The target is integrase from Burkholderia, possibly a single domain of it.

Target sequence: MLIREQGRLIKVLRVEPPKAPPSRGRRREHVLGTFRSDEPIPPHLLDALTRDERKALARWLAVYRESQARVDARTTLAVAPALLESLVSALEVAADTLSAAEADHLWAQLQAIARTLKRAGHPRPRAARRPPAPPPGQQDFFGECDELVQLAEQ

Starting minibinder: SPDVARAIVDQVASSSDEFVENLLAEARRQLPISDKKFEELKGLVQRIRDAESEAEKDQLQKELMGAFSDKFIDRLGILVVQVMTAERAARQ

Folding the sequences together gives this model.
Amino acid sequence: MLIREQGRLIKVLRVEPPKAPPSRGRRREHVLGTFRSDEPIPPHLLDALTRDERKALARWLAVYRESQARVDARTTLAVAPALLESLVSALEVAADTLSAAEADHLWAQLQAIARTLKRAGHPRPRAARRPPAPPPGQQDFFGECDELVQLAEQ
Amino acid sequence: SPDVARAIVDQVASSSDEFVENLLAEARRQLPISDKKFEELKGLVQRIRDAESEAEKDQLQKELMGAFSDKFIDRLGILVVQVMTAERAARQ
Repeated sequence: MLIREQGRLIKVLRVEPPKAPPSRGRRREHVLGTFRSDEPIPPHLLDALTRDERKALARWLAVYRESQARVDARTTLAVAPALLESLVSALEVAADTLSAAEADHLWAQLQAIARTLKRAGHPRPRAARRPPAPPPGQQDFFGECDELVQLAEQ
Repeated sequence: SPDVARAIVDQVASSSDEFVENLLAEARRQLPISDKKFEELKGLVQRIRDAESEAEKDQLQKELMGAFSDKFIDRLGILVVQVMTAERAARQ
């Protein structure tokens, strides 16, 4: 049994010996079924497979689907900064066109993004950190800088 | 950016014919490109789909970045995600 993939289309084939002589010695490949990677394995294809072939197909398909989900996730993550910049630009121009429900949904998604990043070990960056306390005996002539740092964090 | 260009290459290389047709249709509709630049994009997309090795994908990423501005590549990346999302929604 051979499994071929092209553009998320899965072909399952059986290789048979060449027909009786004279043949050119090429193996014959018979397509047993074709299906999309995001749909269930067709029942008629399962019926044409042995038990071992069904197991092999199911295992191959699980690995393939996981790989494709990772590609899709990497694409979304790679593009996410550009998407967010575009969203900010749209809000600057037309935020007054949002309904309250649409705005609430955006807030929920922003909160979910923040939680997911934090859970993955990417905490919210601090625009400025409070300076450490000055050493004992040193005058804090930069005390006003702490207020400016806090304002920059707004 | 290089990351967006590589993501476009990787996504197109693993995509269906239908995905590519939709992506090119949206690129034609939404992106301000000449007929000549659009034909260049179509040619690159087909070569990406035919790529069999990481070395071929690396070269095609460089060609994509050389032929189009970073701003255009970012907008194309946004379209890739939009088409991905629309196809997922259509199958639910």

Every structure and outcome below comes from computer prediction, not from a laboratory measurement.

## Mutant 1

Q: What do A7->V and G77->H do to the starting binder?

A: Predicted affinity falls sharply, and the starting design remains the current lead. In helix 1, A7 rests against target T75, while G77 in helix 5 only grazes target V79. The mutant cannot be placed reliably on the target. Added bulk may crowd the interface, but this pair cannot show which mutation is responsible.

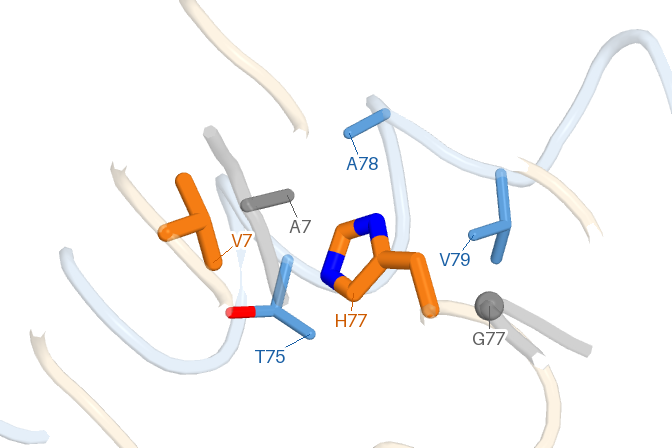
A7->V and G77->H near target T75, A78 and V79, with old side chains gray, new ones orange and target residues blue. In every panel, a dashed line is a polar contact in that particular model; the text follows the consensus of the predictions, so the two can differ.

## Mutant 2

Q: How does the binder fare with R29->K and G66->S?

A: Predicted binding is essentially unchanged, and neither is kept. These positions, in helices 2 and 4, make no consistent contact with the target before or after, which probably explains the indifference.

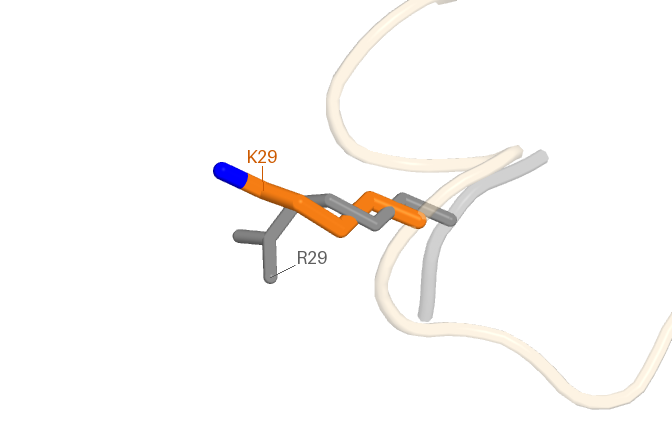
R29->K, with no target residue near enough to draw.

## Mutant 3

Q: What follows from V4->L with R91->A?

A: The mutant ranks worse. In helix 1, L4 keeps the contact with target V79 and adds A78. In helix 5, A91 gives up the arginine's salt bridge to target D38, though it also avoids the like charge of target R36. Binder A7 loses target T75, and binder I78 loses target A82. Either the missing bridge or disturbed packing could be the cost.

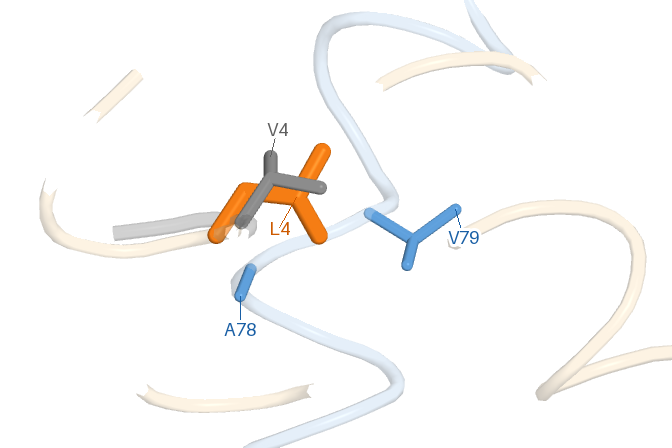
V4->L beside target A78 and V79.

## Mutant 4

Q: What about S15->K together with R88->N?

A: Predicted affinity stays about level, so the lead stands. Loop residue S15 only brushes target G7. Lysine forms a salt bridge with target D72 but sits near the positive target R8, and these effects may cancel. Position 88, in helix 5, skims target D72 either way, and binder D74 now lies near the like charge of target E85.

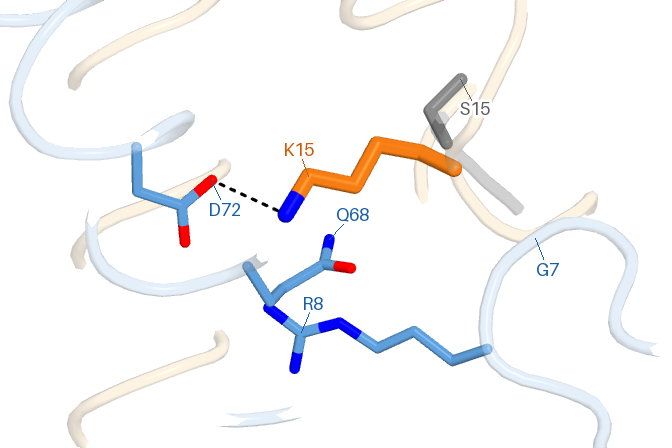
S15->K among target G7, R8, Q68 and D72.

## Mutant 5

Q: And S15->N on its own?

A: Predicted binding improves, and this becomes the current lead. N15 lies against target R8 and hydrogen-bonds to it, suggesting that a neutral amide suits this arginine. Binder Q11 also gains a hydrogen bond to R8, while binder S14 loses its backbone one. Binder R91 settles against target R36.

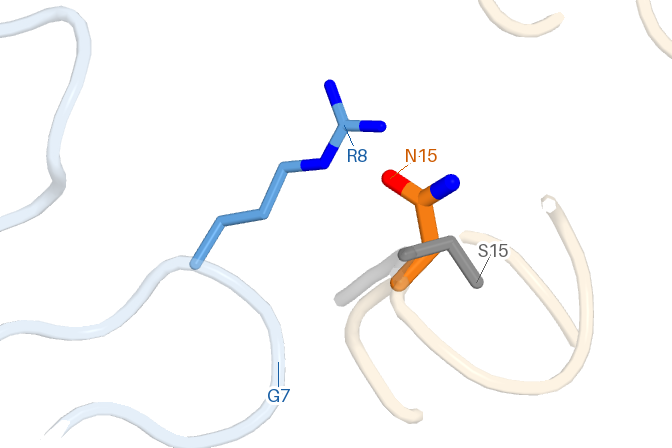
S15->N beside target G7 and R8.

## Mutant 6

Q: What happens when A7->V and S16->F are added?

A: The mutant is more likely to bind, by the model, and takes over as lead with both mutations. V7 keeps target T75 and adds A78. In the loop, S16 hardly reached target G7 and R36, whereas F16 nestles against R8, L9, R36 and D38. A flat ring plausibly suits the leucine and the long arginine side chains.

Binder E18 gains a salt bridge to target R36, although N15 loses its hydrogen bond to R8. The pair shares the credit here, and valine's presence makes G77->H the likelier problem in mutant 1.

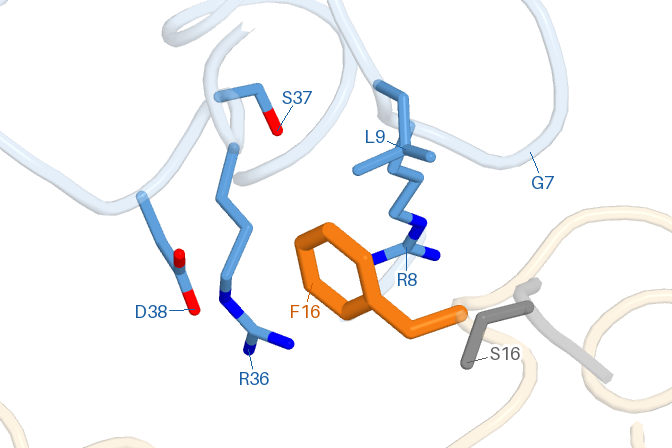
S16->F among target R8, L9, R36 and D38.

## Mutant 7

Q: What does N15->D do to the current lead?

A: It is expected to hurt badly. N15 lay against target R8, but D15 finds no lasting partner, and the binder moves on the target. Binder V4 loses target V79, and Q11 loses its hydrogen bond to R8 and its packing against T75. An acid might seem suited to an arginine, and the contacts do not explain why it fares so poorly.

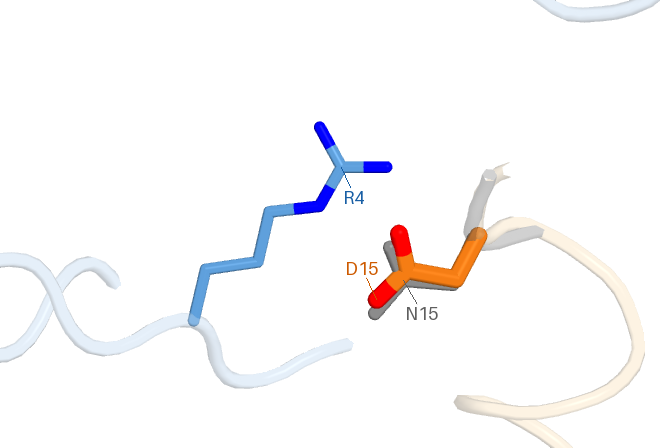
N15->D near target R4, with the old binder overlaid on the new pose.

## Mutant 8

Q: How do E18->Y and M84->Y fare?

A: Predicted binding is greatly reduced. In the lead, E18 in helix 2 pairs with target R36, and M84 in helix 5 lies against target D72 and T75. With the tyrosines, no dependable binding position emerges. Lost charge, a rigid ring replacing flexible methionine, or both could be responsible.

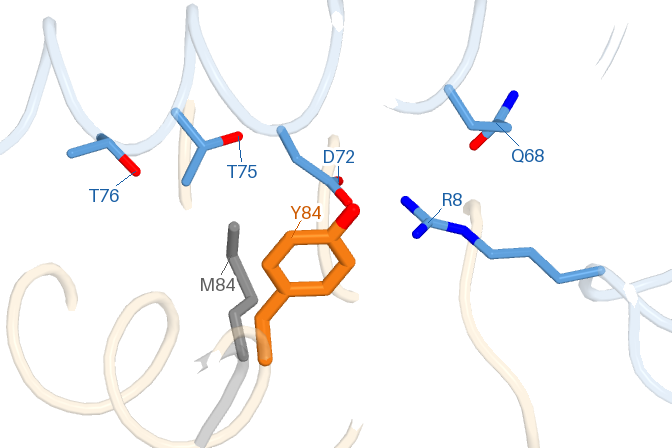
M84->Y near target D72, T75 and T76, with the mutant overlaid on the earlier design's pose.

## Mutant 9

Q: What is the effect of F16->W?

A: Predicted affinity falls. W16 still meets target R8, R36 and D38, and adds hydrogen bonds to the backbone of G7 and R8, but it loses L9. The larger ring may fit less well, with the new bonds failing to repay the lost hydrophobic contact.

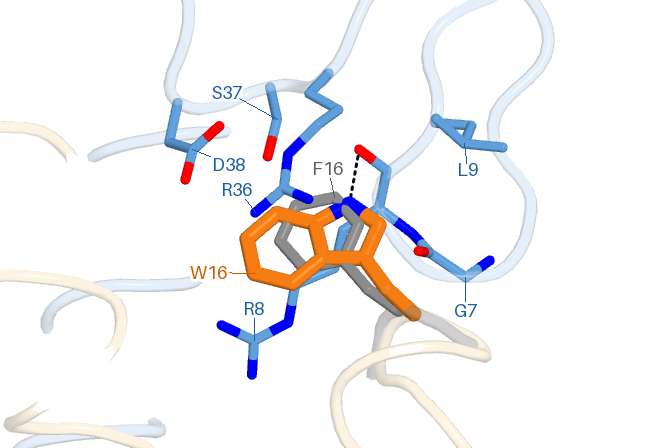
F16->W among target G7, R8, L9, R36 and D38.

## Mutant 10

Q: What comes of E18->L with D74->P?

A: The mutant ranks far worse, with no trustworthy placement on the target. Leucine cannot form E18's salt bridge to target R36. D74 sat against target A82, near E85, and proline there may distort helix 5. Their separate costs are unknown.

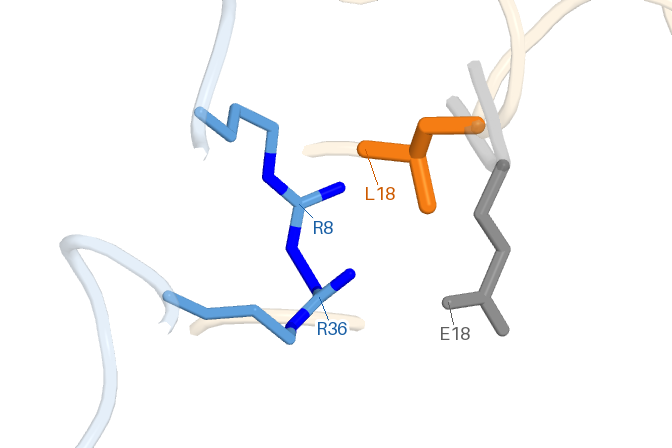
E18->L near target R8 and R36.

## Mutant 11

Q: What if E18->R is the only mutation?

A: The binder is much less likely to bind, by the model. The salt bridge to target R36 disappears, R18 holds no stable contact, and binder F16 loses target L9. A new bridge from binder R88 to target D72 does not compensate. Reversing the charge probably trades attraction to R36 for repulsion, and every replacement tried at 18 removes the acid.

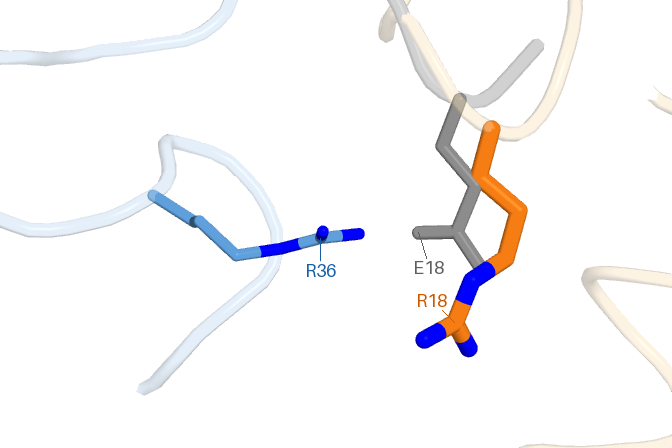
E18->R near target R36.

## Mutant 12

Q: How does F16->W behave alongside V81->A?

A: Predicted affinity drops steeply. W16 again misses target L9. In helix 5, V81 sat against target T76 and V79, but alanine only grazes V79. The binder repositions, and its Q11 stops packing against target T75. Since tryptophan alone costs less, shrinking this hydrophobic side chain probably adds to the damage.

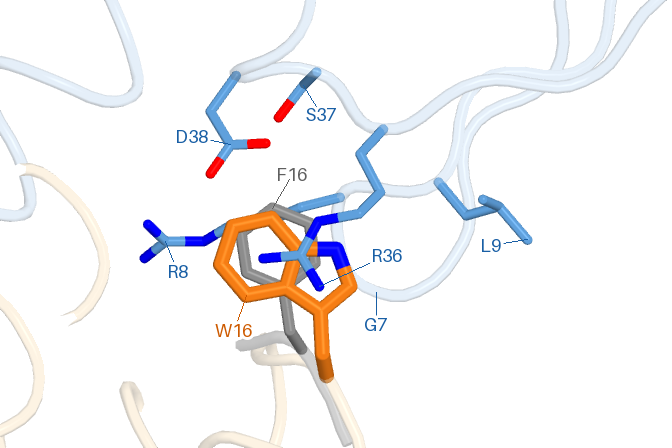
F16->W beside target R8, L9, R36 and D38.

## Mutant 13

Q: Where does F16->T leave the binder?

A: It ranks far below the current lead. Threonine gives up the ring's packing against target R8, L9, R36 and D38, making just a backbone hydrogen bond with G7. Binder N15 regains its hydrogen bond to R8, and binder R88 pairs with target D72. These polar gains apparently cannot replace the aromatic surface.

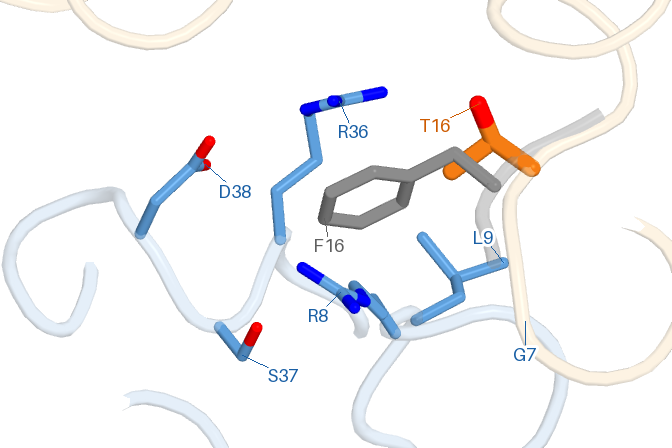
F16->T among target G7, R8, L9, R36 and D38.

## Mutant 14

Q: What do S14->E and F16->D bring?

A: Together they are expected to hurt greatly. The binder sits differently, and position 14 in helix 1 trades light contact with target G7 and R8 for a backbone hydrogen bond to R27. D16 has no regular partner, and binder Q11 and E18 lose their bonds to target R8 and R36. Losing the ring could suffice, but S14->E is not tested alone.

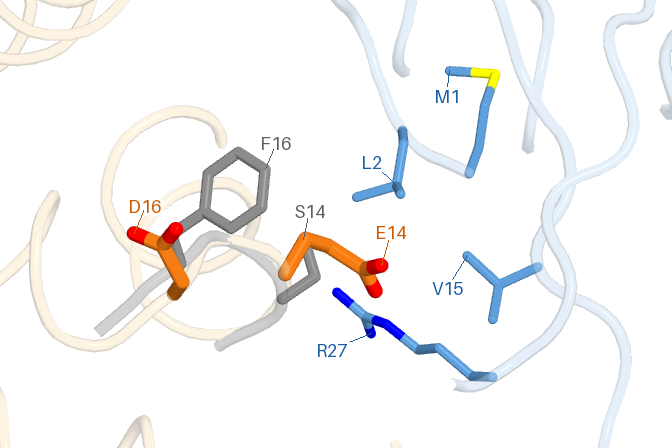
F16->D and S14->E near target M1, L2, V15 and R27, with the old binder overlaid on the new pose.

## Mutant 15

Q: What does the reversal V7->A show?

A: Predicted binding is reduced, so V7 stays. Alanine keeps target T75 but cannot reach A78. Binder F16 loses target L9, and contacts around target R8 rearrange: binder Q11 loses its hydrogen bond, N15 loses its packing, A13 and N15 gain backbone hydrogen bonds, and R49 brings a like charge close. Valine therefore contributes in its own right, perhaps by steadying helix 1.

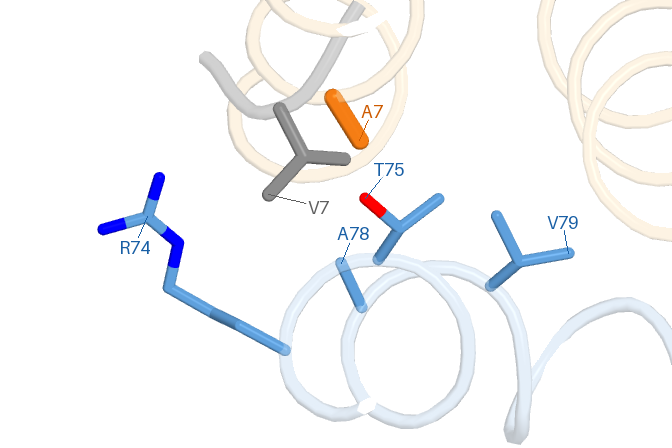
V7->A beside target R74, T75, A78 and V79.

## Mutant 16

Q: How does D74->F compare with the lead?

A: It ranks worse. F74 still touches target A82 and removes the like-charge pairing with E85, but it gains no partner, and binder V4 loses target V79. The ring may nudge the helices out of position, though the contacts leave the cause uncertain.

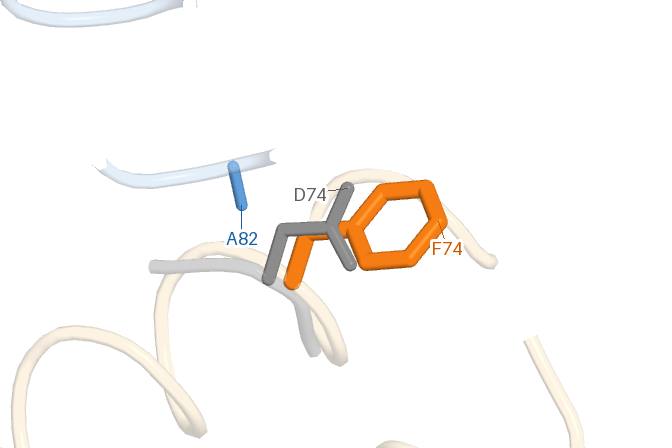
D74->F beside target A82.

## Mutant 17

Q: What does V81->I change?

A: The mutant is less likely to bind, by the model. I81 keeps target T76 and V79 and adds T75, so no lost contact explains the result. Taken with the alanine mutant, this suggests a space sized for valine.

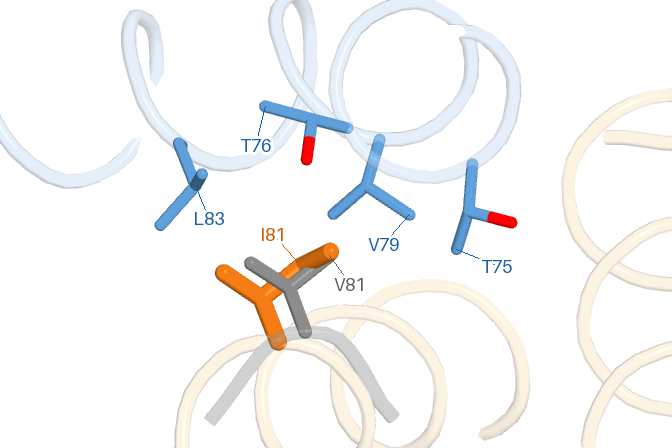
V81->I among target T75, T76, V79 and L83.

## The resulting design

Q: Which design ranks best overall?

A: Mutant 6, carrying A7->V, S15->N and S16->F. It ranks far better than the start, and its interface is predicted with confidence.

Final sequence: SPDVARVIVDQVASNFDEFVENLLAEARRQLPISDKKFEELKGLVQRIRDAESEAEKDQLQKELMGAFSDKFIDRLGILVVQVMTAERAARQ

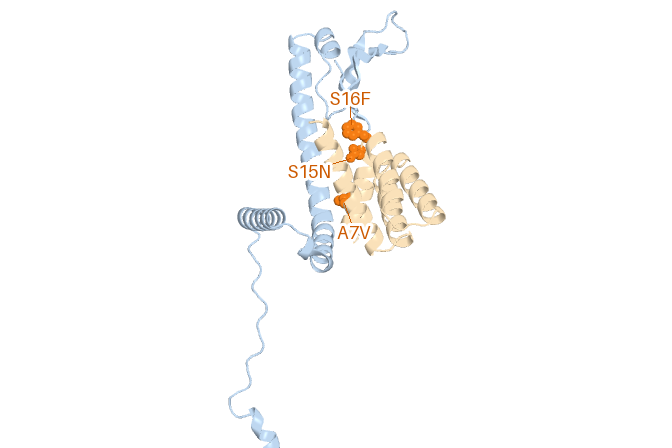
The final complex, with the target pale blue, the binder pale orange and the side chains that differ from the start as orange spheres.

Q: What does this target want from a binder?

A: Along the target helix from D72 to L83, the predictions favor closely fitted hydrophobic side chains, with valine at binder positions 7 and 81. Binder V4, I78 and M84 complete that surface, and Q11 hydrogen-bonds to target R8, D72 and T75, although none of these is tested alone.

At the target's strands and loops, they favor a neutral asparagine at binder 15 against R8, phenylalanine at 16 against R8, L9, R36 and D38, and glutamate at 18 opposite R36. Binder R91 adds a salt bridge to target D38.

They disfavor an acid at 15, tryptophan or a small polar residue at 16, a positive charge at 18, phenylalanine at 74, and resizing the valines at 7 or 81 in the ways tried. Histidine at 77, tyrosine at 84 and proline at 74 are suspect, but appear only in pairs. Extra contacts alone do not ensure better predicted binding.